The target is a cytoplasmic protein from Desulfurellales: MKTLFYVLKDPSNTMDYYHLFLNVKDLRKKNYDVKIILEGYATSVVQKMSDKNHPLNAAYEDIKGSIVAVCKGCAIATKSLEAAEAQGLPVIGNLDNHVALEPFIKDGYNIIVF

The starting antibody Fv, numbered sequentially along each chain, was: VH: EVQLQESGPSLVKPSQTLSLTCSVTGDSNTSDGLSWIRKFPGNKLEYMGYINYDDSTNYHPSLKSRISITRDTSKNQHYLQLSSVTTEDTATYYCANMALDYWGEGTLVTVSA VL: DIVLTQSPATLSVTPGDSVSLSCRASQSIESKLHWYQQKSHESPRLLIKYASDLESGIPSRFSGSGSGTDFTLSINSVETEDFGMYFCQQRKKMPLTFGGGTKLEIK

Backbone model:
């Protein structure tokens, strides 16, 4: 089962992100193909949750390997571009500086908007 | 389970272009990006740059005028080209994933007349 | 560019000794420092992420500490397989940079 989380929520929604990360971790443990795209205000997750003092830092680090794209245009707007690059996260802008979904649809991912 | 292997000439003459290939095996779909790193004699490491799956690149500023990183997804290969080499480009060249937690074996390239 | 200065350049020890390796950054990198080990004829191996987080599969005798500009890699009771080069790397800003390395060798 191929699952893609298209994540848009502002990282100030820490309770929502806790549940997201919990399910991503569980699905990965069960050998599901799980991927995350960070869009909009969600691109600031890479800056804010990479801080070791952030309450979700450990959970973020556990699931960071599932992040396949950080939207380039949105990361510039949220001042998160450098943080994404330094962490080795894919900064993607293949649809007019934003992330194209078509390749994942073509590859059969079930898309869940968060 | 992904394996990275560098290949290319071990000797390059000054002023020529150094060309290396990184072959990716064990996972035929390499949606992840790839980085190139080199280690000089004397154990100095330099991060050279990366390429993402959308072919966007980021290069070390000191190499920007001479470096090109490209890929061919049909062959699961990535390429490094470094133009106008000098003896100071003598190094062991590595490819690695973007997080730098998974590296190839490295290949020594000597630049000598 | 962020410069990382490692000291000492060489550390000669007997197996069983406990040692500390230093890495100093030219500006604050928060906790965004990684440590690598490289043995002769091998590729670099990630040991520690984010100053103190031990990578999976790395022995617990390795530990890291520090934040800001001063960082330490500690090896409690060095084993013979630990000899080799140790590099710190910052991941705060591009371009990513490495320290000059510390060679850990048998006395």
């Amino acid at each position: 089962m191929k699952t893609l989380f298209y994540v848009l929520k502002d990282p100030s929604n820490t309770m929502d992100y806790y549940h997201l990360f919990l399910n991503v971790k569980d699905l990965r443990k069960k050998n599901y193909d799980v991927k995350i795209i960070l869009e909009g205000y969600a691109t600031s997750v890479v800056q804010k949750m990479s801080d070791k003092n952030h309450p979700l830092n450990a959970a973020y680090e556990d699931i960071k390997g599932s992040i396949v794209a950080v939207c380039k245009g949105c990361a510039i707007a949220t001042k998160s571009l450098e943080a994404a690059e330094a962490q080795g996260l894919p900064v993607i802008g293949n649809l007019d500086n934003h992330v194209a979904l078509e390749p994942f649809i073509k590859d059969g991912y079930n898309i869940i908007v968060f | 389970e992904v394996q990275l292997q560098e290949s290319g000439p071990s000797l390059v003459k000054p002023s020529q272009t150094l060309s290396l290939t990184c072959s990716v095996t064990g996972d035929s779909n390499t949606s992840d990006g790839l980085s190139w790193i080199r280690k000089f004699p004397g154990n100095k490491l330099e991060y050279m740059g990366y390429i993402n799956y959308d072919d966007s690149t980021n290069y070390h500023p000191s190499l920007k005028s001479r470096i090109s990183i490209t890929r061919d997804t049909s062959k699961n290969q990535h390429y490094l080209q470094l133009s106008s080499v000098t003896t100071e480009d003598t190094a062991t060249y590595y490819c690695a994933n973007m997080a730098l937690d998974y590296w190839g074996e490295g290949t020594l390239v000597t630049v000598s007349a | 560019d962020i410069v990382l200065t490692q000291s000492p350049a060489t550390l000669s020890v007997t197996p069983g000794d406990s040692v500390s390796l230093s890495c100093r950054a030219s500006q604050s990198i928060e906790s965004k420092l990684h440590w690598y080990q490289q043995k002769s004829h091998e590729s670099p191996r990630l040991l520690i992420k984010y100053a103190s987080d031990l990578e999976s599969g790395i022995p617990s005798r390795f530990s890291g500490s520090g934040s800001g500009t001063d960082f330490t890699l500690s090896i409690n009771s060095v084993e013979t397989e630990d000899f080799g080069m140790y590099f710190c790397q910052q991941r705060k800003k591009m371009p990513l940079t490495f320290g000059g390395g510390t060679k850990l060798e048998i006395k």

All structures and binding outcomes described here were predicted by computation, not measured.

The first variant, VL R91G/M94Y, changed CDR-L3. There Arg91 had hydrogen-bonded to the backbone of target Ala86 and packed against Ala86 and Gln87, while Met94 had rested on target Glu85 and Ala86. It ranked lower than the starting design, which remained the baseline. The Fv docked differently, with both new residues hydrogen-bonding to target Lys52, suggesting that the original pair had helped anchor the loop on the helix around target Ala86.

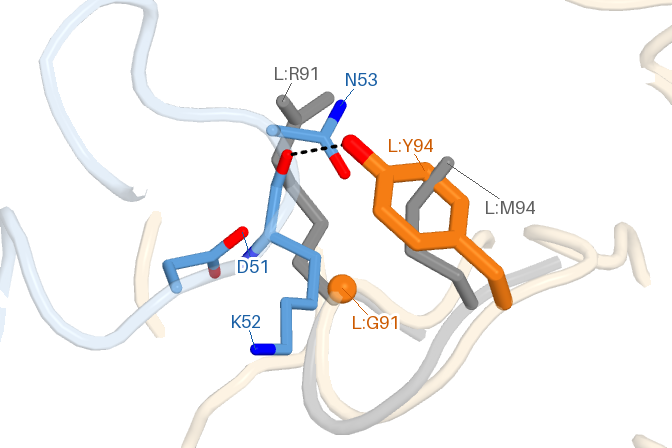
VL R91G/M94Y near target Asp51, Lys52 and Asn53, with the old binder laid onto the new pose (old side chains gray, new ones orange, target residues blue). The close-ups each come from a single predicted structure, whose polar contacts are dashed; a bond that most other predictions lack is treated as absent in the text.

In VH D54G/VL K93Y, the mutations replaced an aspartate that had touched target Ile92 and Asn94 and hydrogen-bonded to the Gly93 backbone, and a lysine that had packed against target Glu82. The ranking was essentially unchanged, and the baseline stayed. VH Gly54 only grazed target Ile92, VH Asn52 lost contact with it, and VL Tyr93 brushed target Glu82 and Ala86. The original contacts apparently contributed little.

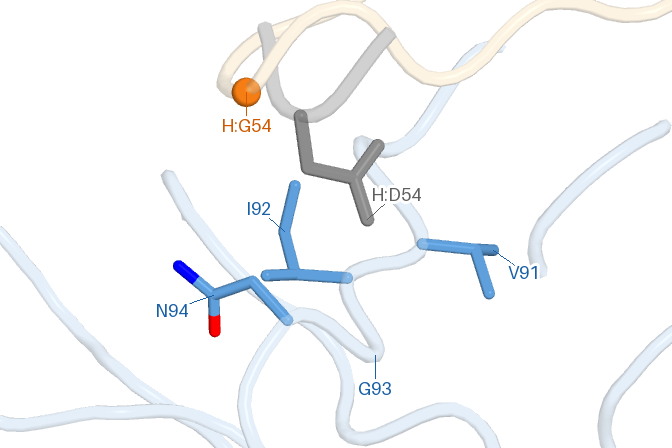
VH D54G beside target Val91, Ile92, Gly93 and Asn94.

VH N52R/D54Y altered the same aspartate along with Asn52, its CDR-H2 neighbor, which had packed against target Pro90 and Ile92 and hydrogen-bonded to the Val91 backbone. The modelled interaction became much weaker. No reliable binding pose emerged, perhaps because the larger side chains could not fit where short polar ones had approached the target's main chain.

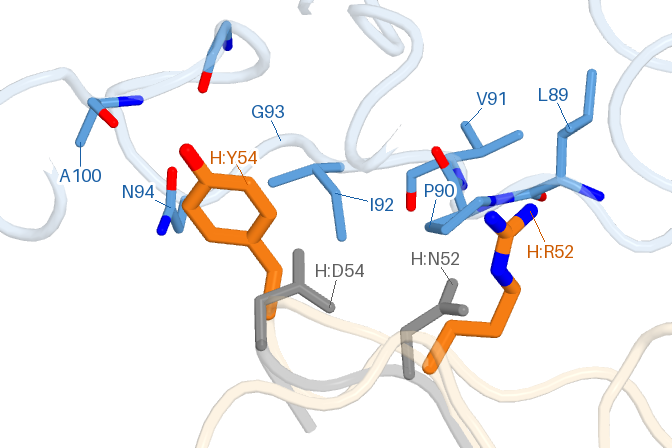
VH N52R/D54Y laid onto the earlier pose, near target Pro90 through Asn94.

Next came VL K32H/L96Y. Lys32 in CDR-L1 had only skimmed target Ser50, and Leu96 in CDR-L3 had packed against target Ala86. This variant ranked lower. In a changed pose, VL His32 hydrogen-bonded to the backbone of target Glu61, and VL Tyr96 had no consistent partner. Tyrosine may have been too bulky for the leucine's place, although either mutation could have caused the shift.

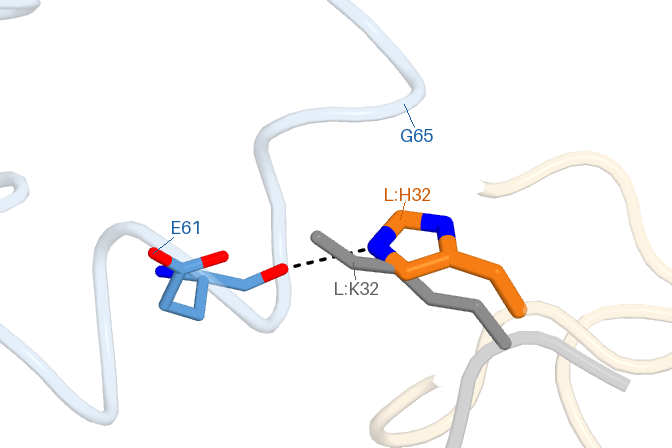
VL K32H near target Glu61 and Gly65, with the old binder laid onto the new pose.

VH D32P/A99R replaced Asp32 in CDR-H1, which had made no lasting contact, and Ala99 in CDR-H3, which had just reached target Gly88. The modelled interaction grew stronger, and this became the baseline. VH Arg99 packed against target Lys64 and Gly88, while VH Pro32 had no regular contact at this stage. The arginine's long side chain may have filled unused space, and the proline may have stiffened its loop.

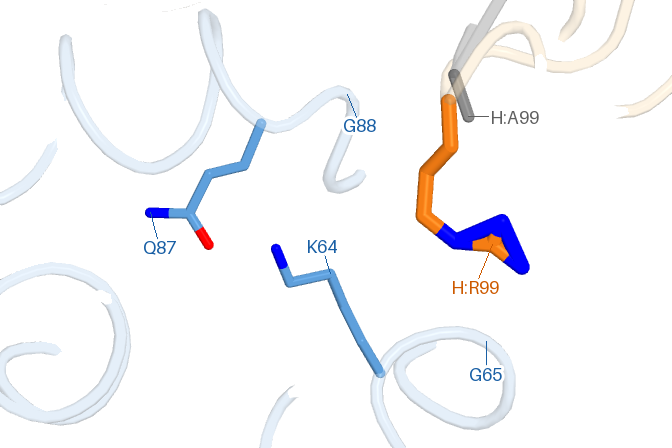
VH A99R among target Lys64, Gly65, Gln87 and Gly88.

On that background, VH N52H/M98F exchanged the asparagine bonded to the target Val91 backbone and the CDR-H3 methionine lying against target Gly88. It ranked far lower and was discarded. The complex could not be modelled with confidence. Rigid rings plausibly fitted poorly so close to the target backbone, and both variants that enlarged VH Asn52 had now lost a dependable pose, though each carried another mutation.

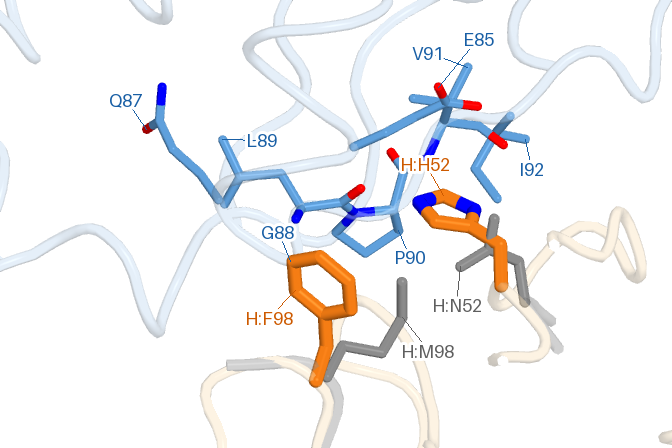
VH N52H/M98F laid onto the earlier pose, near target Gly88, Pro90, Val91 and Ile92.

The variant VH N29M/VL S52D changed an asparagine with no persistent target contact and a CDR-L2 serine that had hydrogen-bonded to target Lys52. It ranked higher, and both mutations were carried forward. VL Asp52 formed a salt bridge with the lysine, whereas VH Met29 made no stable contact. Pairing opposite charges was the more visible explanation, but an indirect effect of the methionine could not be excluded.

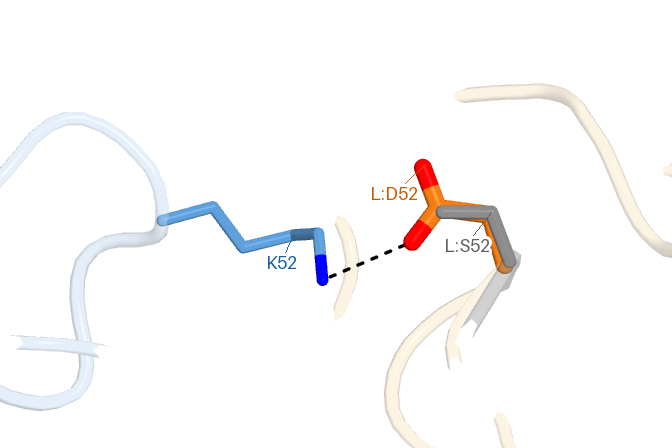
VL S52D beside target Lys52.

VH Y53V/VL D53W followed. In the baseline, VH Tyr53 lay against target Val68, Ile92 and Phe104, and VL Asp53 no longer held its initial salt bridge to target Lys52. The modelled interaction weakened sharply. VH Val53 reached only Ile92, VH Asn52 lost its packing on Pro90 and Ile92, and VH Asp54 lost Ile92. VL Trp53 gained contact with target Ala58 and Glu61, but this seemingly could not compensate for uncovering the hydrophobic patch.

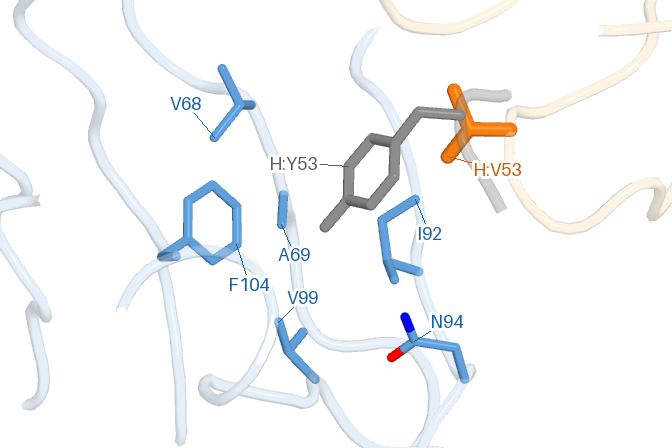
VH Y53V facing target Val68, Ala69, Ile92 and Phe104.

VH Y53I/VL D52S put isoleucine in place of the same tyrosine and restored serine where aspartate had paired with target Lys52. The result ranked far below the baseline. VH Ile53 touched only target Ile92, VH Asp54 lost target Asn94, and the VL salt bridge reverted to a hydrogen bond. Taken with the valine result, this suggested that the patch needed the reach and flat face of a ring as well as hydrophobicity.

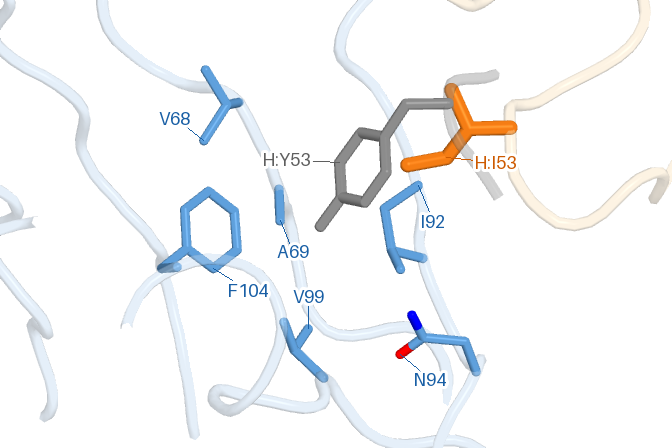
VH Y53I facing target Val68, Ala69, Ile92 and Phe104.

In VL D52F/D53E, phenylalanine replaced the aspartate bridging to target Lys52, and glutamate replaced the adjacent aspartate, which had no settled partner. The modelled interaction got weaker. VL Glu53 took over the salt bridge, while VL Phe52 found no regular contact. VL Ser31 lost the lysine, and VL Tyr50 traded its backbone hydrogen bond to it for packing. The arrangement of groups around target Lys52 therefore seemed to matter, beyond simply having a salt bridge.

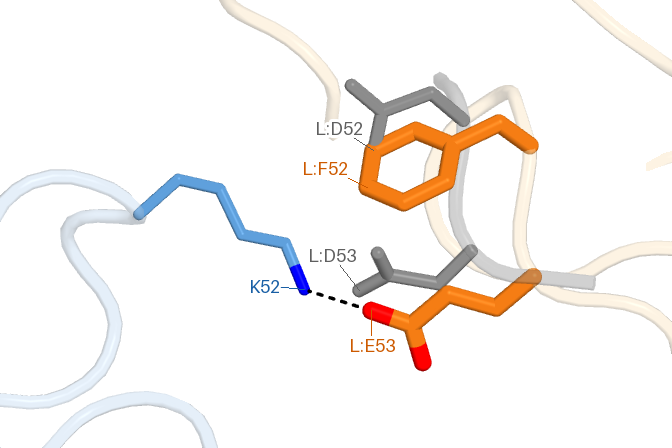
VL D52F/D53E around target Lys52.

VH Y50F/VL K93R made two conservative substitutions. VH Tyr50, initially hydrogen-bonded to target Glu85, by now only brushed it, and VL Lys93 packed against target Glu82. The variant ranked lower. VH Phe50 still brushed Glu85, and VL Arg93 made only glancing contact with target Glu82 and Ala86. These small differences did not clearly explain the decline.

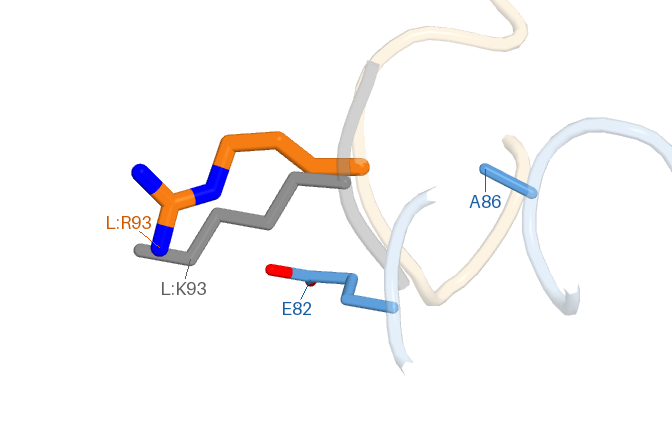
VL K93R near target Glu82 and Ala86.

VH Y50V/VL D53T replaced that lightly engaged tyrosine and the unpartnered CDR-L2 aspartate. The modelled interaction strengthened, making this the new baseline. VH Val50 had no lasting target contact, VL Thr53 hydrogen-bonded to target Lys52, and VL Arg91 gained a hydrogen bond to the target Gln87 backbone. Threonine may have suited a lysine already paired with VL Asp52, and removing the VH ring may have let CDR-L3 settle, but their contributions were not separated.

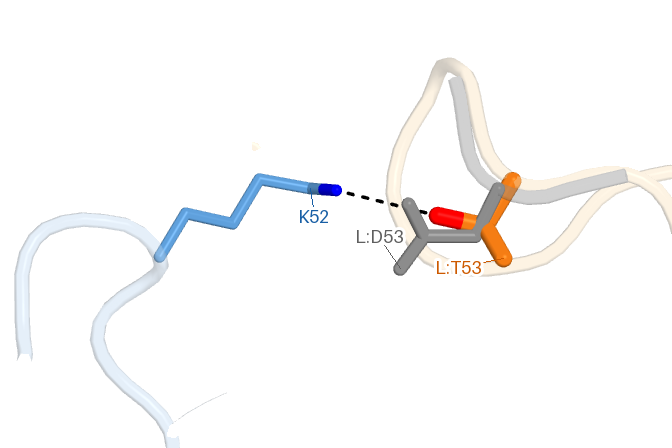
VL D53T beside target Lys52.

VH G33R/VL K93R introduced arginine at a CDR-H1 glycine with no consistent contact and at the lysine resting on target Glu82. It ranked much lower. No credible pose was found. Glycine can matter without touching anything, by leaving room or allowing an unusual backbone shape, so its loss was one possible cause.

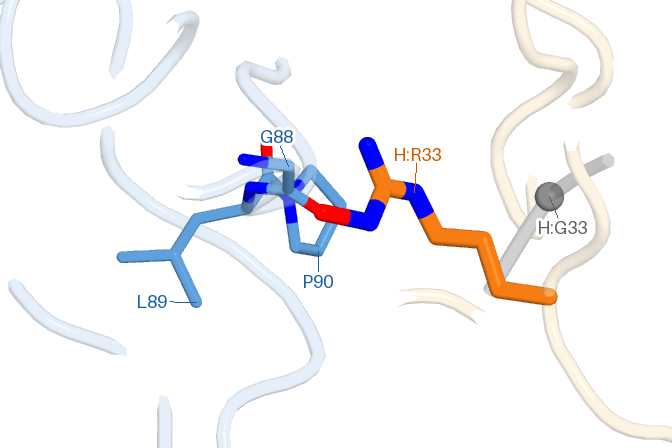
VH G33R near target Gly88, Leu89 and Pro90.

In VH G33R/VL S31D, the same glycine substitution accompanied a change to the CDR-L1 serine that had packed against target Lys52. The modelled interaction was far weaker than the baseline's. Again the binding pose was uncertain, which directed suspicion toward the shared VH mutation.

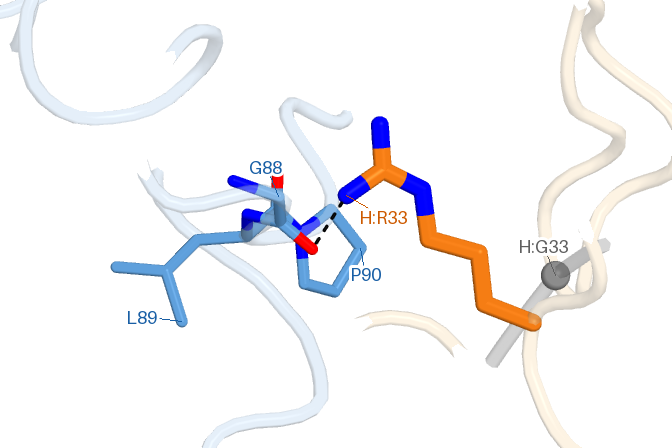
VH G33R beside the target loop of Gly88, Leu89 and Pro90.

VH G33R/D55G combined it with removal of a CDR-H2 aspartate; neither original residue had held a steady contact. The ranking fell steeply. This variant also lacked a trustworthy pose. Since the result recurred with different partner mutations, VH Arg33 was the likely cause, perhaps by crowding the target loop from Gly88 to Pro90.

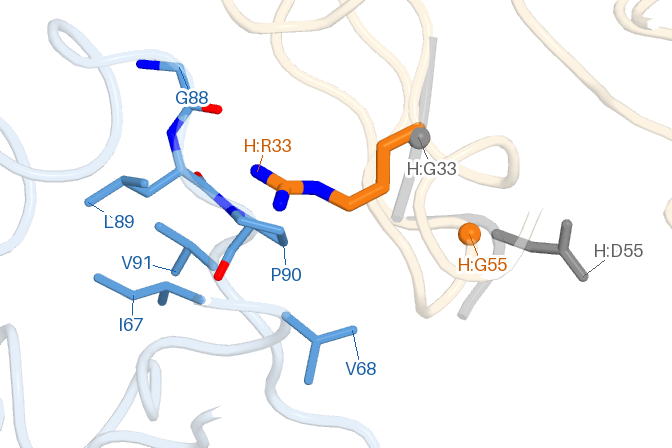
VH G33R/D55G laid onto the earlier pose, near target Val68, Gly88, Leu89 and Pro90.

VL R91S/M94W returned to CDR-L3. Arg91 now hydrogen-bonded to the backbones of target Ala86 and Gln87, while Met94 packed against target Glu85 and Ala86 and made a backbone hydrogen bond to Glu82. The modelled interaction weakened greatly. The Fv could not be placed with confidence. As in R91G/M94Y, a short residue at 91 probably could not reach the helix end, and a ring at 94 may have fitted less well than flexible methionine.

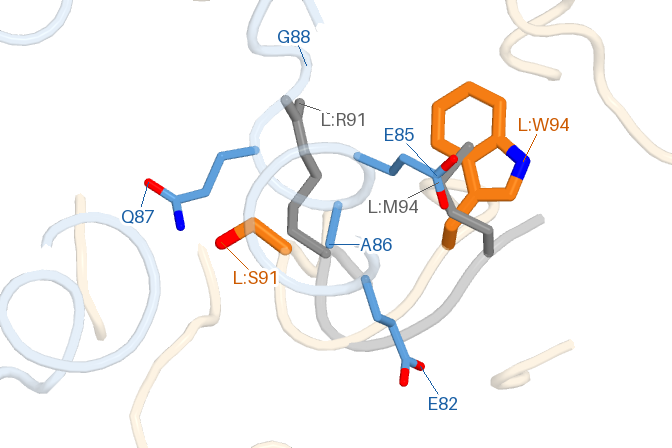
VL R91S/M94W near target Glu82, Glu85, Ala86 and Gln87.

VH T30S/VL S31D changed a threonine with no regular contact and the serine lying against target Lys52. It ranked about level with the baseline, which was retained. VH Ser30 grazed target Gly65, VL Asp31 formed a salt bridge with target Lys52, and VL Lys93 gained one with target Glu82. Such exposed charge pairs may have offered little advantage over contact with water, and target Lys52 already had an acidic partner.

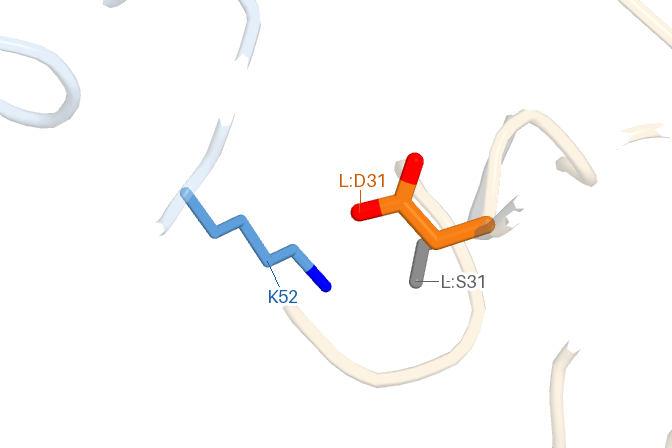
VL S31D beside target Lys52.

VL S31D/K93R changed the residues packed against target Lys52 and Glu82, respectively. The modelled interaction was about as strong as before, so neither mutation was adopted. VL Asp31 again bridged to Lys52, and VL Arg93 both packed against Glu82 and formed a salt bridge with it. Both substitutions thus appeared tolerable, further implicating VH G33R in the earlier variants that had paired it with them.

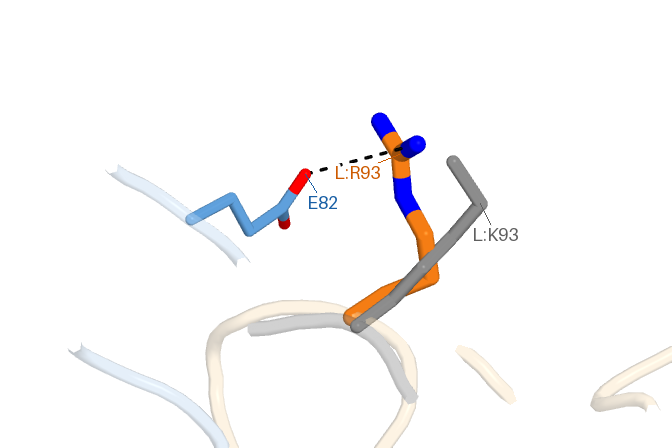
VL K93R beside target Glu82.

The best design overall carried VH N29M/D32P/Y50V/A99R and VL S52D/D53T. It ranked far higher than the start and had a confidently predicted interface, in which VH Pro32 had come to rest against target Val68 and Pro90. Its sequence was: VH: EVQLQESGPSLVKPSQTLSLTCSVTGDSMTSPGLSWIRKFPGNKLEYMGVINYDDSTNYHPSLKSRISITRDTSKNQHYLQLSSVTTEDTATYYCANMRLDYWGEGTLVTVSA VL: DIVLTQSPATLSVTPGDSVSLSCRASQSIESKLHWYQQKSHESPRLLIKYADTLESGIPSRFSGSGSGTDFTLSINSVETEDFGMYFCQQRKKMPLTFGGGTKLEIK

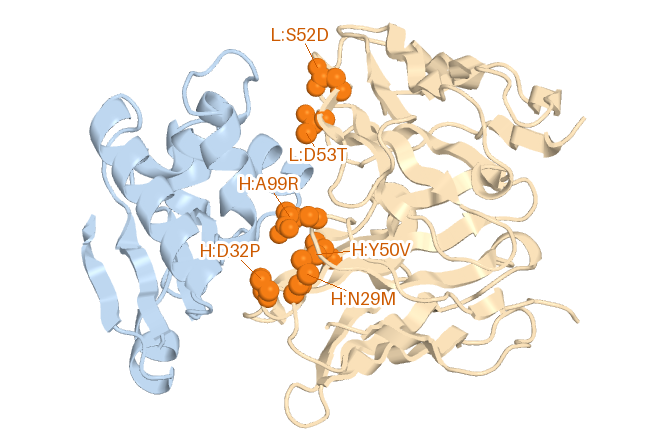
The final complex, with the target pale blue, the binder pale orange and side chains that differ from the start as orange spheres.

The predictions favored a binder that held several parts of this target together. The hydrophobic patch of target Val68, Ala69, Ile92 and Phe104 was best covered by the aromatic VH Tyr53, with the compact VH Asn52 hydrogen-bonding to the nearby Val91 backbone. The target loop around Gly88 and Pro90 suited the flexible VH Met98 and Arg99, alongside Pro32 and a glycine at VH 33. On the target helix from Glu82 to Gln87, the preferred arrangement was a long hydrogen-bond donor at VL 91, methionine and leucine at VL 94 and 96, and VH Asn58 bonding to Glu85. Target Lys52 was best met by an acid at VL 52 and a small hydroxyl side chain at VL 53, next to VL Tyr50, which also engaged target Glu61 and Lys64.

Most mutations were seen only in pairs, but the predictions argued against arginine at VH 33, larger residues at VH 52, branched aliphatic residues at VH 53, and shortening VL Arg91 while placing a ring at VL 94. Extra salt bridges from VL 31 and 93 brought no predicted gain.